Client: The target is an HPt domain-containing protein from Actibacterium atlanticum: MLWLEDEPLHLDPERMAGFYVDLGEAQAQVAMARSMSALRRKLGRAAMHNANENWNSLARTARSIATIADPLGLSSLSAVARDVARTAEAEDHVALAATMARLERVSDRSFKMMSQMQHF

The starting nanobody, numbered sequentially, is: QVQLQESGGGLVQAGGSLRLSCAASEHTGRILVMGWFRQAPGKEREFVAAIFTQFGSTYYADSVKGRFTISRDNAKRTQYLQMSSLKPEDTAVYYCAAIVRFRSRRWREGFTYWGQGTQVTVSS

Predicted structure:
């Protein structure tokens, strides 16, 4: 019931709206698609670094995920990614396993919702 | 140009549940946010809930948090408002609304498309 299947995806709506206003509608849609592709690639790299126990690379990759997510208003993804970076740097392996599991749940939800919302 | 059609309103006893639906027209532009507003007799229209179509993130007025859930079904152009634990104070005309284009960082200012409204009446 708590965090196993349906962790909420929190979005900062004013930051999201600002992204569209600053770039304009067409350019914001293109930039959003490119950012989501980059996030998908970096999430895959984070999973690989975690499996290979490359903690420094995991931390750097997680910070990069947060940097991309913040201006888009993807505040849940950004916060979890920062937690992964922090726990990987601390070599707190119990906390890292928990934050990686959260990162995977938040990212899976984000990308599942994107594919369901393509209705142009 | 977006056309919105609400359905599912009606009469329900306090403590009951009701599900509102909102369908968007076939040739709509890209809808960025779907939302629900309500207006009780003699009161200003107030925000109830919204869902951002890009990521499915939801936003609720404090008065309905924990009782109402906005969602989409697998049909891509229909959004729902599940209302539970209904109170007489929830009695209002409920309007579906949409944002096609953000106009400012105050994102709610972009709600420019509106349905006709559906009546919800909660009896004591």
């Amino acid at each position: 019931m708590l965090w196993l299947e349906d962790e909420p995806l929190h979005l900062d709506p004013e930051r999201m709206a600002g992204f569209y206003v600053d770039l304009g509608e067409a350019q914001a849609q293109v930039a959003m698609a490119r950012s989501m592709s980059a996030l998908r690639r970096k999430l895959g790299r984070a999973a690989m670094h975690n499996a290979n126990e490359n903690w420094n690379s995991l931390a750097r990759t997680a910070r990069s995920i947060a940097t991309i997510a913040d201006p888009l208003g993807l505040s849940s993804l950004s916060a979890v990614a920062r937690d992964v970076a922090r726990t990987a740097e601390a070599e707190d392996h119990v906390a890292l396993a928990a934050t990686m599991a959260r990162l995977e749940r938040v990212s899976d939800r984000s990308f599942k919702m994107m594919s369901q919302m393509q209705h142009f | 140009q977006v056309q919105l059609q609400e359905s599912g309103g009606g009469l329900v006893q306090a403590g009951g549940s009701l599900r509102l639906s909102c369908a968007a027209s076939e040739h709509t532009g890209r809808i960025l946010v779907m939302g629900w507003f309500r207006q009780a007799p003699g009161k200003e229209r107030e925000f109830v809930a919204a869902i951002f179509t890009q990521f499915g993130s939801t936003y609720y007025a404090d008065s309905v948090k924990g009782r109402f859930t906005i969602s989409r079904d697998n049909a891509k152009r229909t959004q729902y408002l599940q209302m539970s634990s209904l109170k007489p104070e929830d009695t209002a005309v409920y309007y579906c609304a949409a944002i096609v284009r953000f106009r400012s960082r105050r994102w709610r200012e972009g709600f420019t498309y509106w349905g006709q409204g559906t009546q919800v009446t909660v009896s004591s």

Consultant: All structures and binding effects discussed here are computed predictions, not measurements.

Client: The first round mutates the binder's CDR2: glycine 56 to glutamine and serine 57 to leucine. What happens?

Consultant: Predicted binding is greatly reduced, with no reliable pose. Gly56 grazes target Met113 and Met117, while Ser57 hydrogen-bonds to target Leu9's backbone and touches Leu11. Larger side chains may crowd this spot.

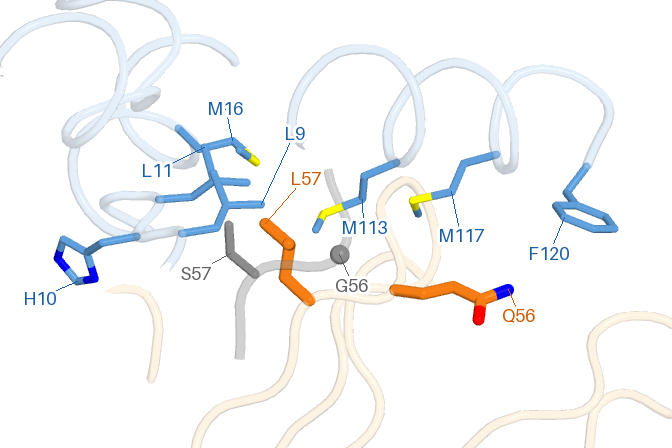
Glycine 56 to glutamine and serine 57 to leucine, old side chains gray and new orange, with target Leu9, Leu11 and Met113 in blue. Throughout, dashed lines are the polar contacts of just the one model drawn; some don't hold up in repeat predictions, and the text doesn't count them.

Client: And valine 100 to alanine with serine 104 to tyrosine, in CDR3?

Consultant: That ranks far worse and cannot be placed confidently. Val100 only brushes target Glu25, and Ser104 target Ala17 and Val21, so the contacts explain little.

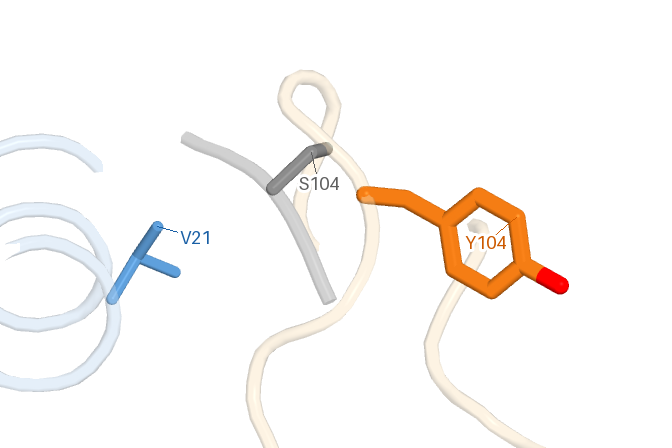
Serine 104 to tyrosine, overlaid on the baseline pose near target Val21.

Client: Leucine 32 to glutamate, in CDR1, with serine 104 to arginine?

Consultant: The pair is expected to reduce affinity sharply, and no dependable pose emerges. Leu32 rests against target Tyr20, where a charge plausibly fits less well than hydrocarbon.

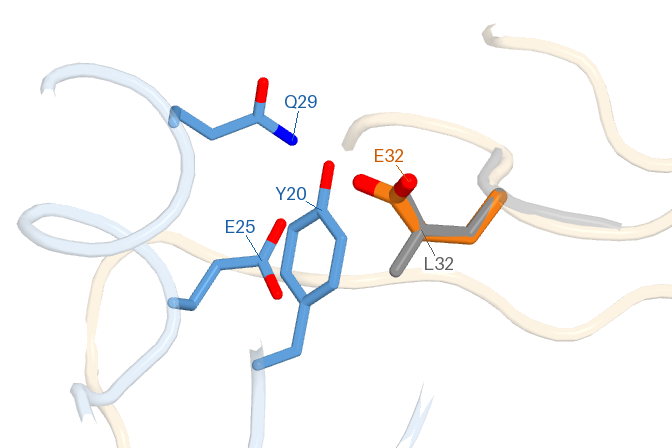
Leucine 32 to glutamate, overlaid near target Tyr20, Glu25 and Gln29.

Client: What about phenylalanine 55 to tyrosine and serine 57 to arginine?

Consultant: This is much less likely to bind, by the model, and its placement is uncertain. Phe55 sits among oily target residues, including Met16, Met32 and Leu74, where burying a hydroxyl could be costly. Arginine may also overfill serine's space.

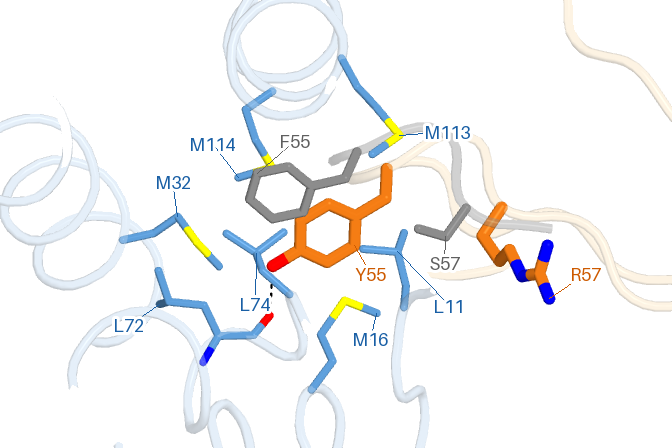
Phenylalanine 55 to tyrosine and serine 57 to arginine, with target Leu11, Met32 and Leu74.

Client: Phenylalanine 52 to tyrosine and threonine 53 to phenylalanine, in CDR2?

Consultant: They are predicted to be very harmful, leaving no convincing pose. Phe52 contacts target Leu11, Pro13 and Met16, and Thr53 skims target Met117. Added polarity or bulk could be responsible.

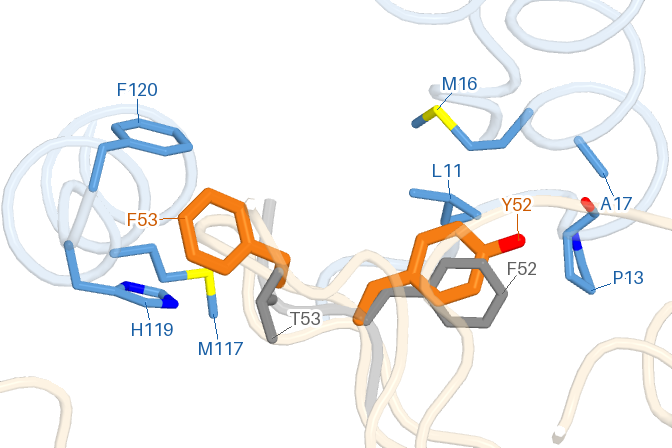
Phenylalanine 52 to tyrosine and threonine 53 to phenylalanine, overlaid near target Leu11, Pro13 and Met117.

Client: Phenylalanine 55 to alanine with serine 57 to aspartate?

Consultant: Predicted binding is improved, making this the baseline. The pose shifts: Ala55 gives up most of the ring's hydrophobic contacts, lies against target Leu9 and Leu11, and hydrogen-bonds through its backbone to target Arg109 and Leu9's backbone. Asp57 touches target His10 and bonds to the backbone of Leu11 instead of Leu9.

Elsewhere, binder Ile31 and Leu32 reach target Gln116, Phe52 trades target Met16 for Met113, and binder Leu32 and Phe102 leave target Tyr20. A smaller residue 55 may let the backbones meet, though neither mutation is tested alone.

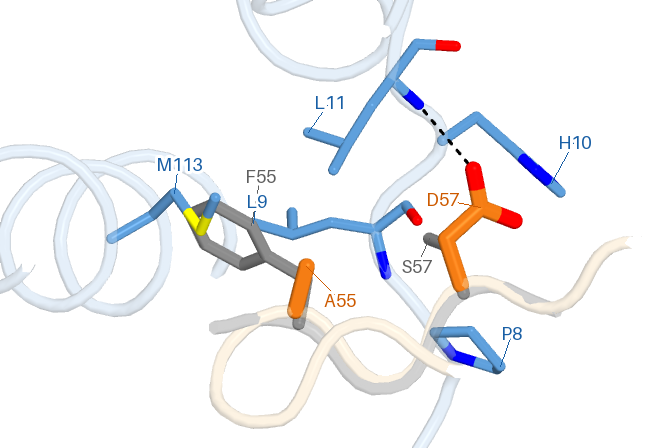
Phenylalanine 55 to alanine and serine 57 to aspartate, the old binder overlaid on the new pose, with target Leu9, His10 and Leu11.

Client: Leucine 32 to isoleucine and glutamine 54 to phenylalanine?

Consultant: The pair is expected to enhance affinity and is carried forward. Residue 32 moves from target Gln116 to Met117. In CDR2, Phe54 keeps glutamine's contacts with target Met113 and Gln116 and adds Met117; flexible methionines generally accommodate aromatic rings well. Binder Phe102 regains target Tyr20, although Ile31 and Thr53 lose hydrogen bonds to target Gln116, and Phe52 leaves target Met113.

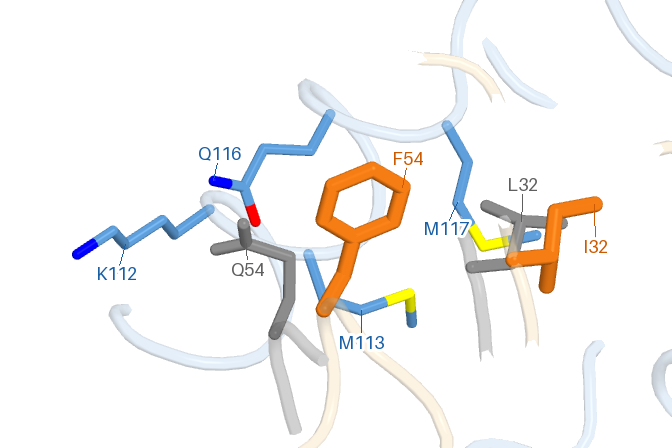
Leucine 32 to isoleucine and glutamine 54 to phenylalanine, with target Met113, Gln116 and Met117.

Client: Arginine 30 to tyrosine, in CDR1, with tyrosine 59 to histidine, in CDR2?

Consultant: This round ranks far worse. Tyr30 meets target Phe120, where arginine only grazes His119, and His59 retains target Pro13. Binder Ala55 and Asp57 even gain contacts, so the loss is unexplained.

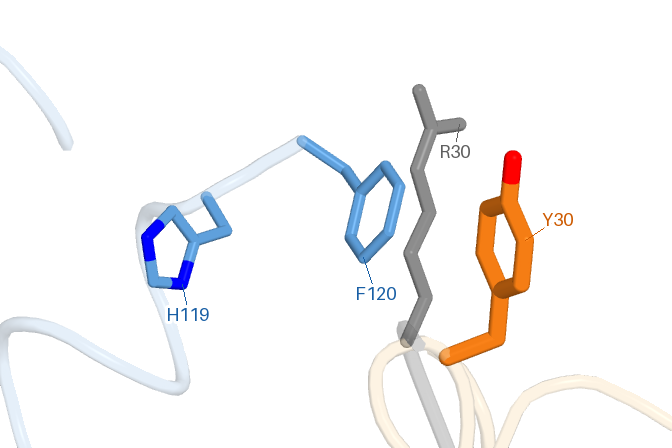
Arginine 30 to tyrosine, with target His119 and Phe120.

Client: Arginine 30 to glutamate and arginine 105 to isoleucine?

Consultant: Predicted binding drops steeply, without a trustworthy pose. Arg105 in CDR3 lies against target Gly18 and forms a salt bridge with Asp22. Isoleucine cannot pair with that charge, which probably contributes.

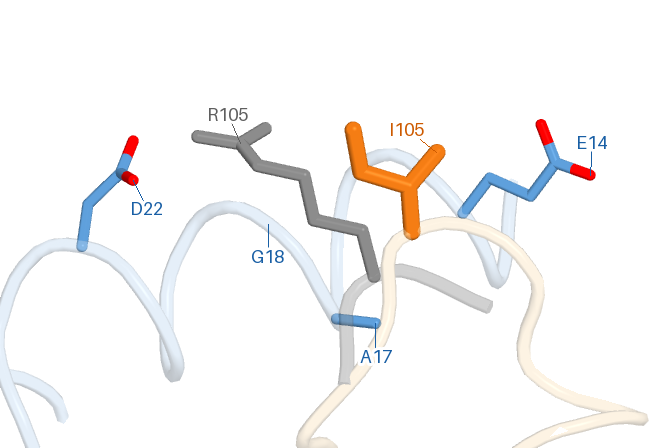
Arginine 105 to isoleucine, with target Gly18 and Asp22.

Client: Serine 104 to aspartate with arginine 105 to threonine?

Consultant: The model finds this far less likely to bind and settles on no pose. Again the bridging arginine goes, and the new aspartate may repel target Asp22.

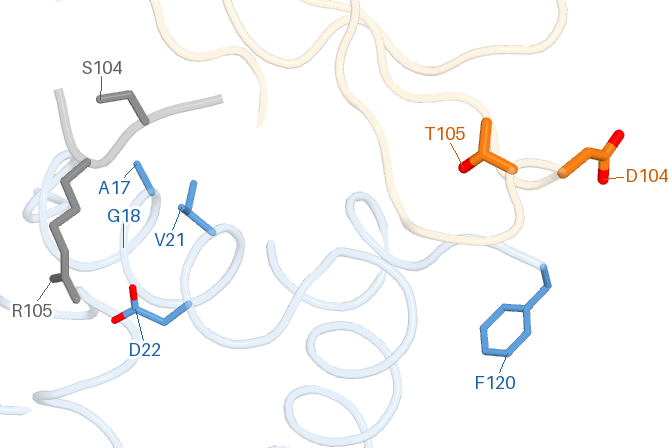
Serine 104 to aspartate and arginine 105 to threonine, overlaid near target Val21 and Asp22.

Client: Tyrosine 59 to valine and serine 104 to glutamate?

Consultant: Expected affinity is greatly reduced. Val59 loses tyrosine's contact with target Pro13, while Glu104, like serine, hardly engages target Ala17 and Val21. Binder Asp57 loses a hydrogen bond to target His10's backbone. A new salt bridge from binder Arg101 to target Glu25 apparently cannot compensate.

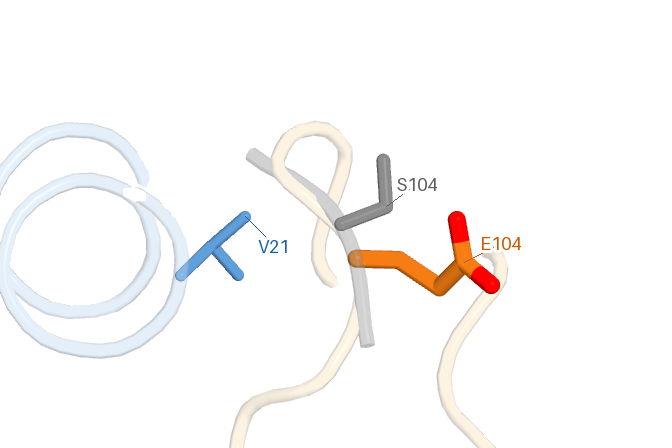
Serine 104 to glutamate, with target Val21.

Client: Threonine 53 to valine and glycine 56 to asparagine?

Consultant: These are predicted to be helpful and join the baseline. Where glycine only brushes target Pro8, Asn56 hydrogen-bonds to target Asp6's backbone. Binder Tyr59 gains a bond to target Leu11's backbone, and Asp57 now bonds to target His10's side chain instead of its backbone. This extended polar network may explain the gain. Residue 53 makes no consistent contact either way, but could act indirectly.

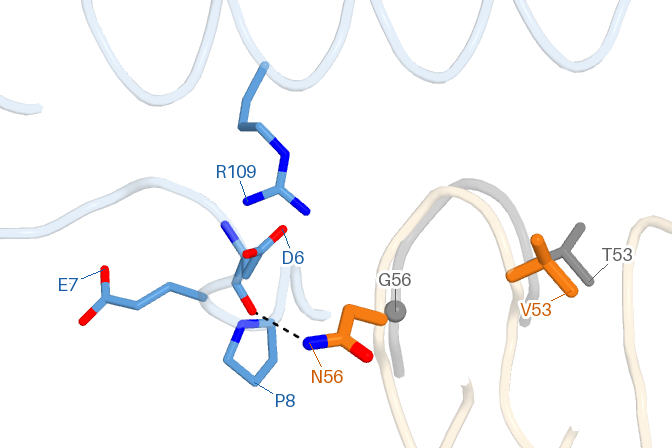
Threonine 53 to valine and glycine 56 to asparagine, with target Asp6, Pro8 and Arg109.

Client: Phenylalanine 52 to glutamine with phenylalanine 102 to isoleucine?

Consultant: That ranks much worse, with no credible pose. Phe52 covers target Leu11 and Pro13, and Phe102 in CDR3 covers target Met16, Ala17 and Tyr20. Both patches may need a broad, nonpolar ring.

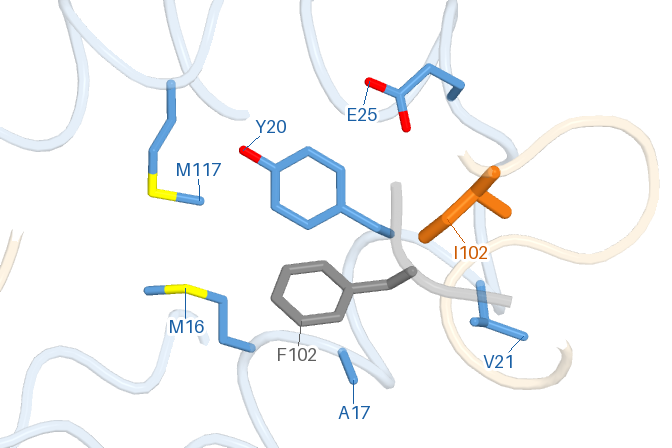
Phenylalanine 102 to isoleucine, overlaid near target Met16, Ala17 and Tyr20.

Client: Phenylalanine 52 to leucine and alanine 55 to leucine?

Consultant: Predicted binding is severely reduced, and the pose is unresolved. Leu52 stays hydrophobic but lacks the flat ring, while Leu55 may obstruct the backbone pairing with target Leu9.

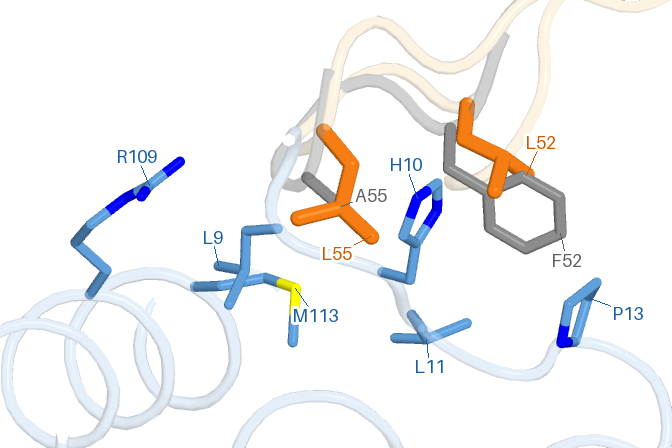
Phenylalanine 52 to leucine and alanine 55 to leucine, with target Leu9, Leu11 and Pro13.

Client: Phenylalanine 54 to isoleucine with phenylalanine 102 to tyrosine?

Consultant: They are predicted to be very harmful, giving no reliable placement. Branched isoleucine may fit target Met113 and Met117 poorly, or Tyr102's hydroxyl may lack a partner.

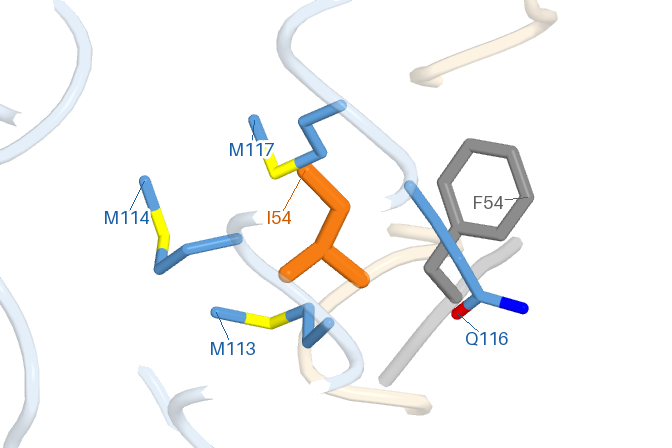
Phenylalanine 54 to isoleucine, overlaid near target Met113, Gln116 and Met117.

Client: Phenylalanine 54 to tyrosine and tryptophan 107 to glutamine?

Consultant: By the model, binding is far less likely, with no clear pose. Trp107 in CDR3 spreads over target Pro13 and Glu14, which glutamine probably cannot match. The hydroxyl at 54 may also cost something.

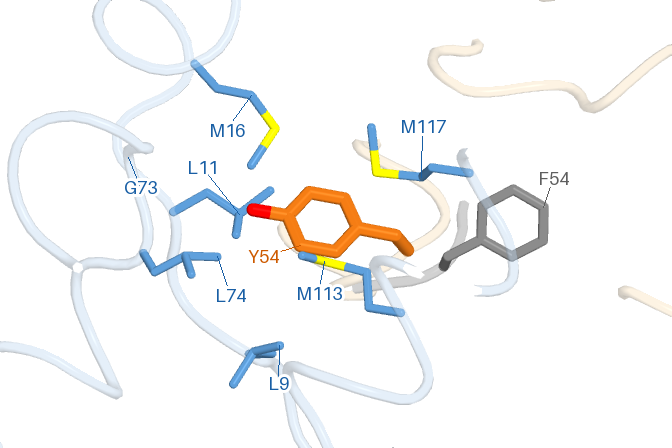
Phenylalanine 54 to tyrosine, overlaid near target Leu11, Met113 and Met117.

Client: Which design is best overall?

Consultant: The baseline from round twelve, which ranks far better than the start and has a confidently predicted interface. It carries Ile32, Val53, Phe54, Ala55, Asn56 and Asp57: QVQLQESGGGLVQAGGSLRLSCAASEHTGRIIVMGWFRQAPGKEREFVAAIFVFANDTYYADSVKGRFTISRDNAKRTQYLQMSSLKPEDTAVYYCAAIVRFRSRRWREGFTYWGQGTQVTVSS

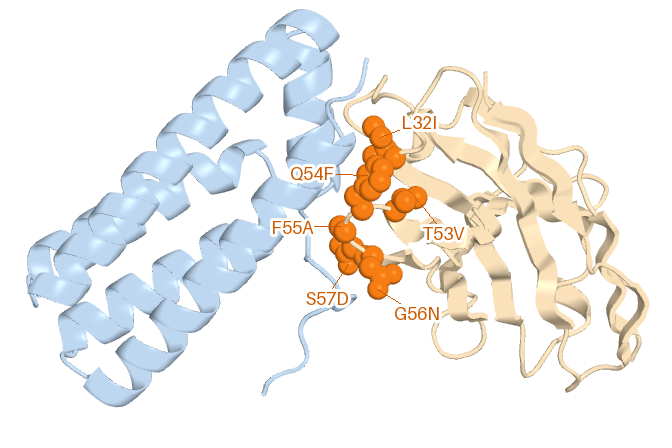
The final complex, target pale blue and binder pale orange, with side chains differing from the start as orange spheres.

Client: What does this target want from a binder?

Consultant: The predictions favor a CDR2 that hydrogen-bonds along the target loop from Asp6 to Leu11, using small Ala55 and polar Asn56 and Asp57. Around it they favor hydrophobic and aromatic cover: binder Phe52, Tyr59 and Trp107 around target Pro13, Ile32 and Phe54 against target Met117, and Phe102 against target Met16 and Tyr20. Binder Arg105 supplies a positive charge for target Asp22.

They argue against removing that charge, shrinking those rings, adding hydroxyls to the phenylalanines, or putting large or charged residues at 104. Because the mutations come in pairs, each single-position preference remains an inference.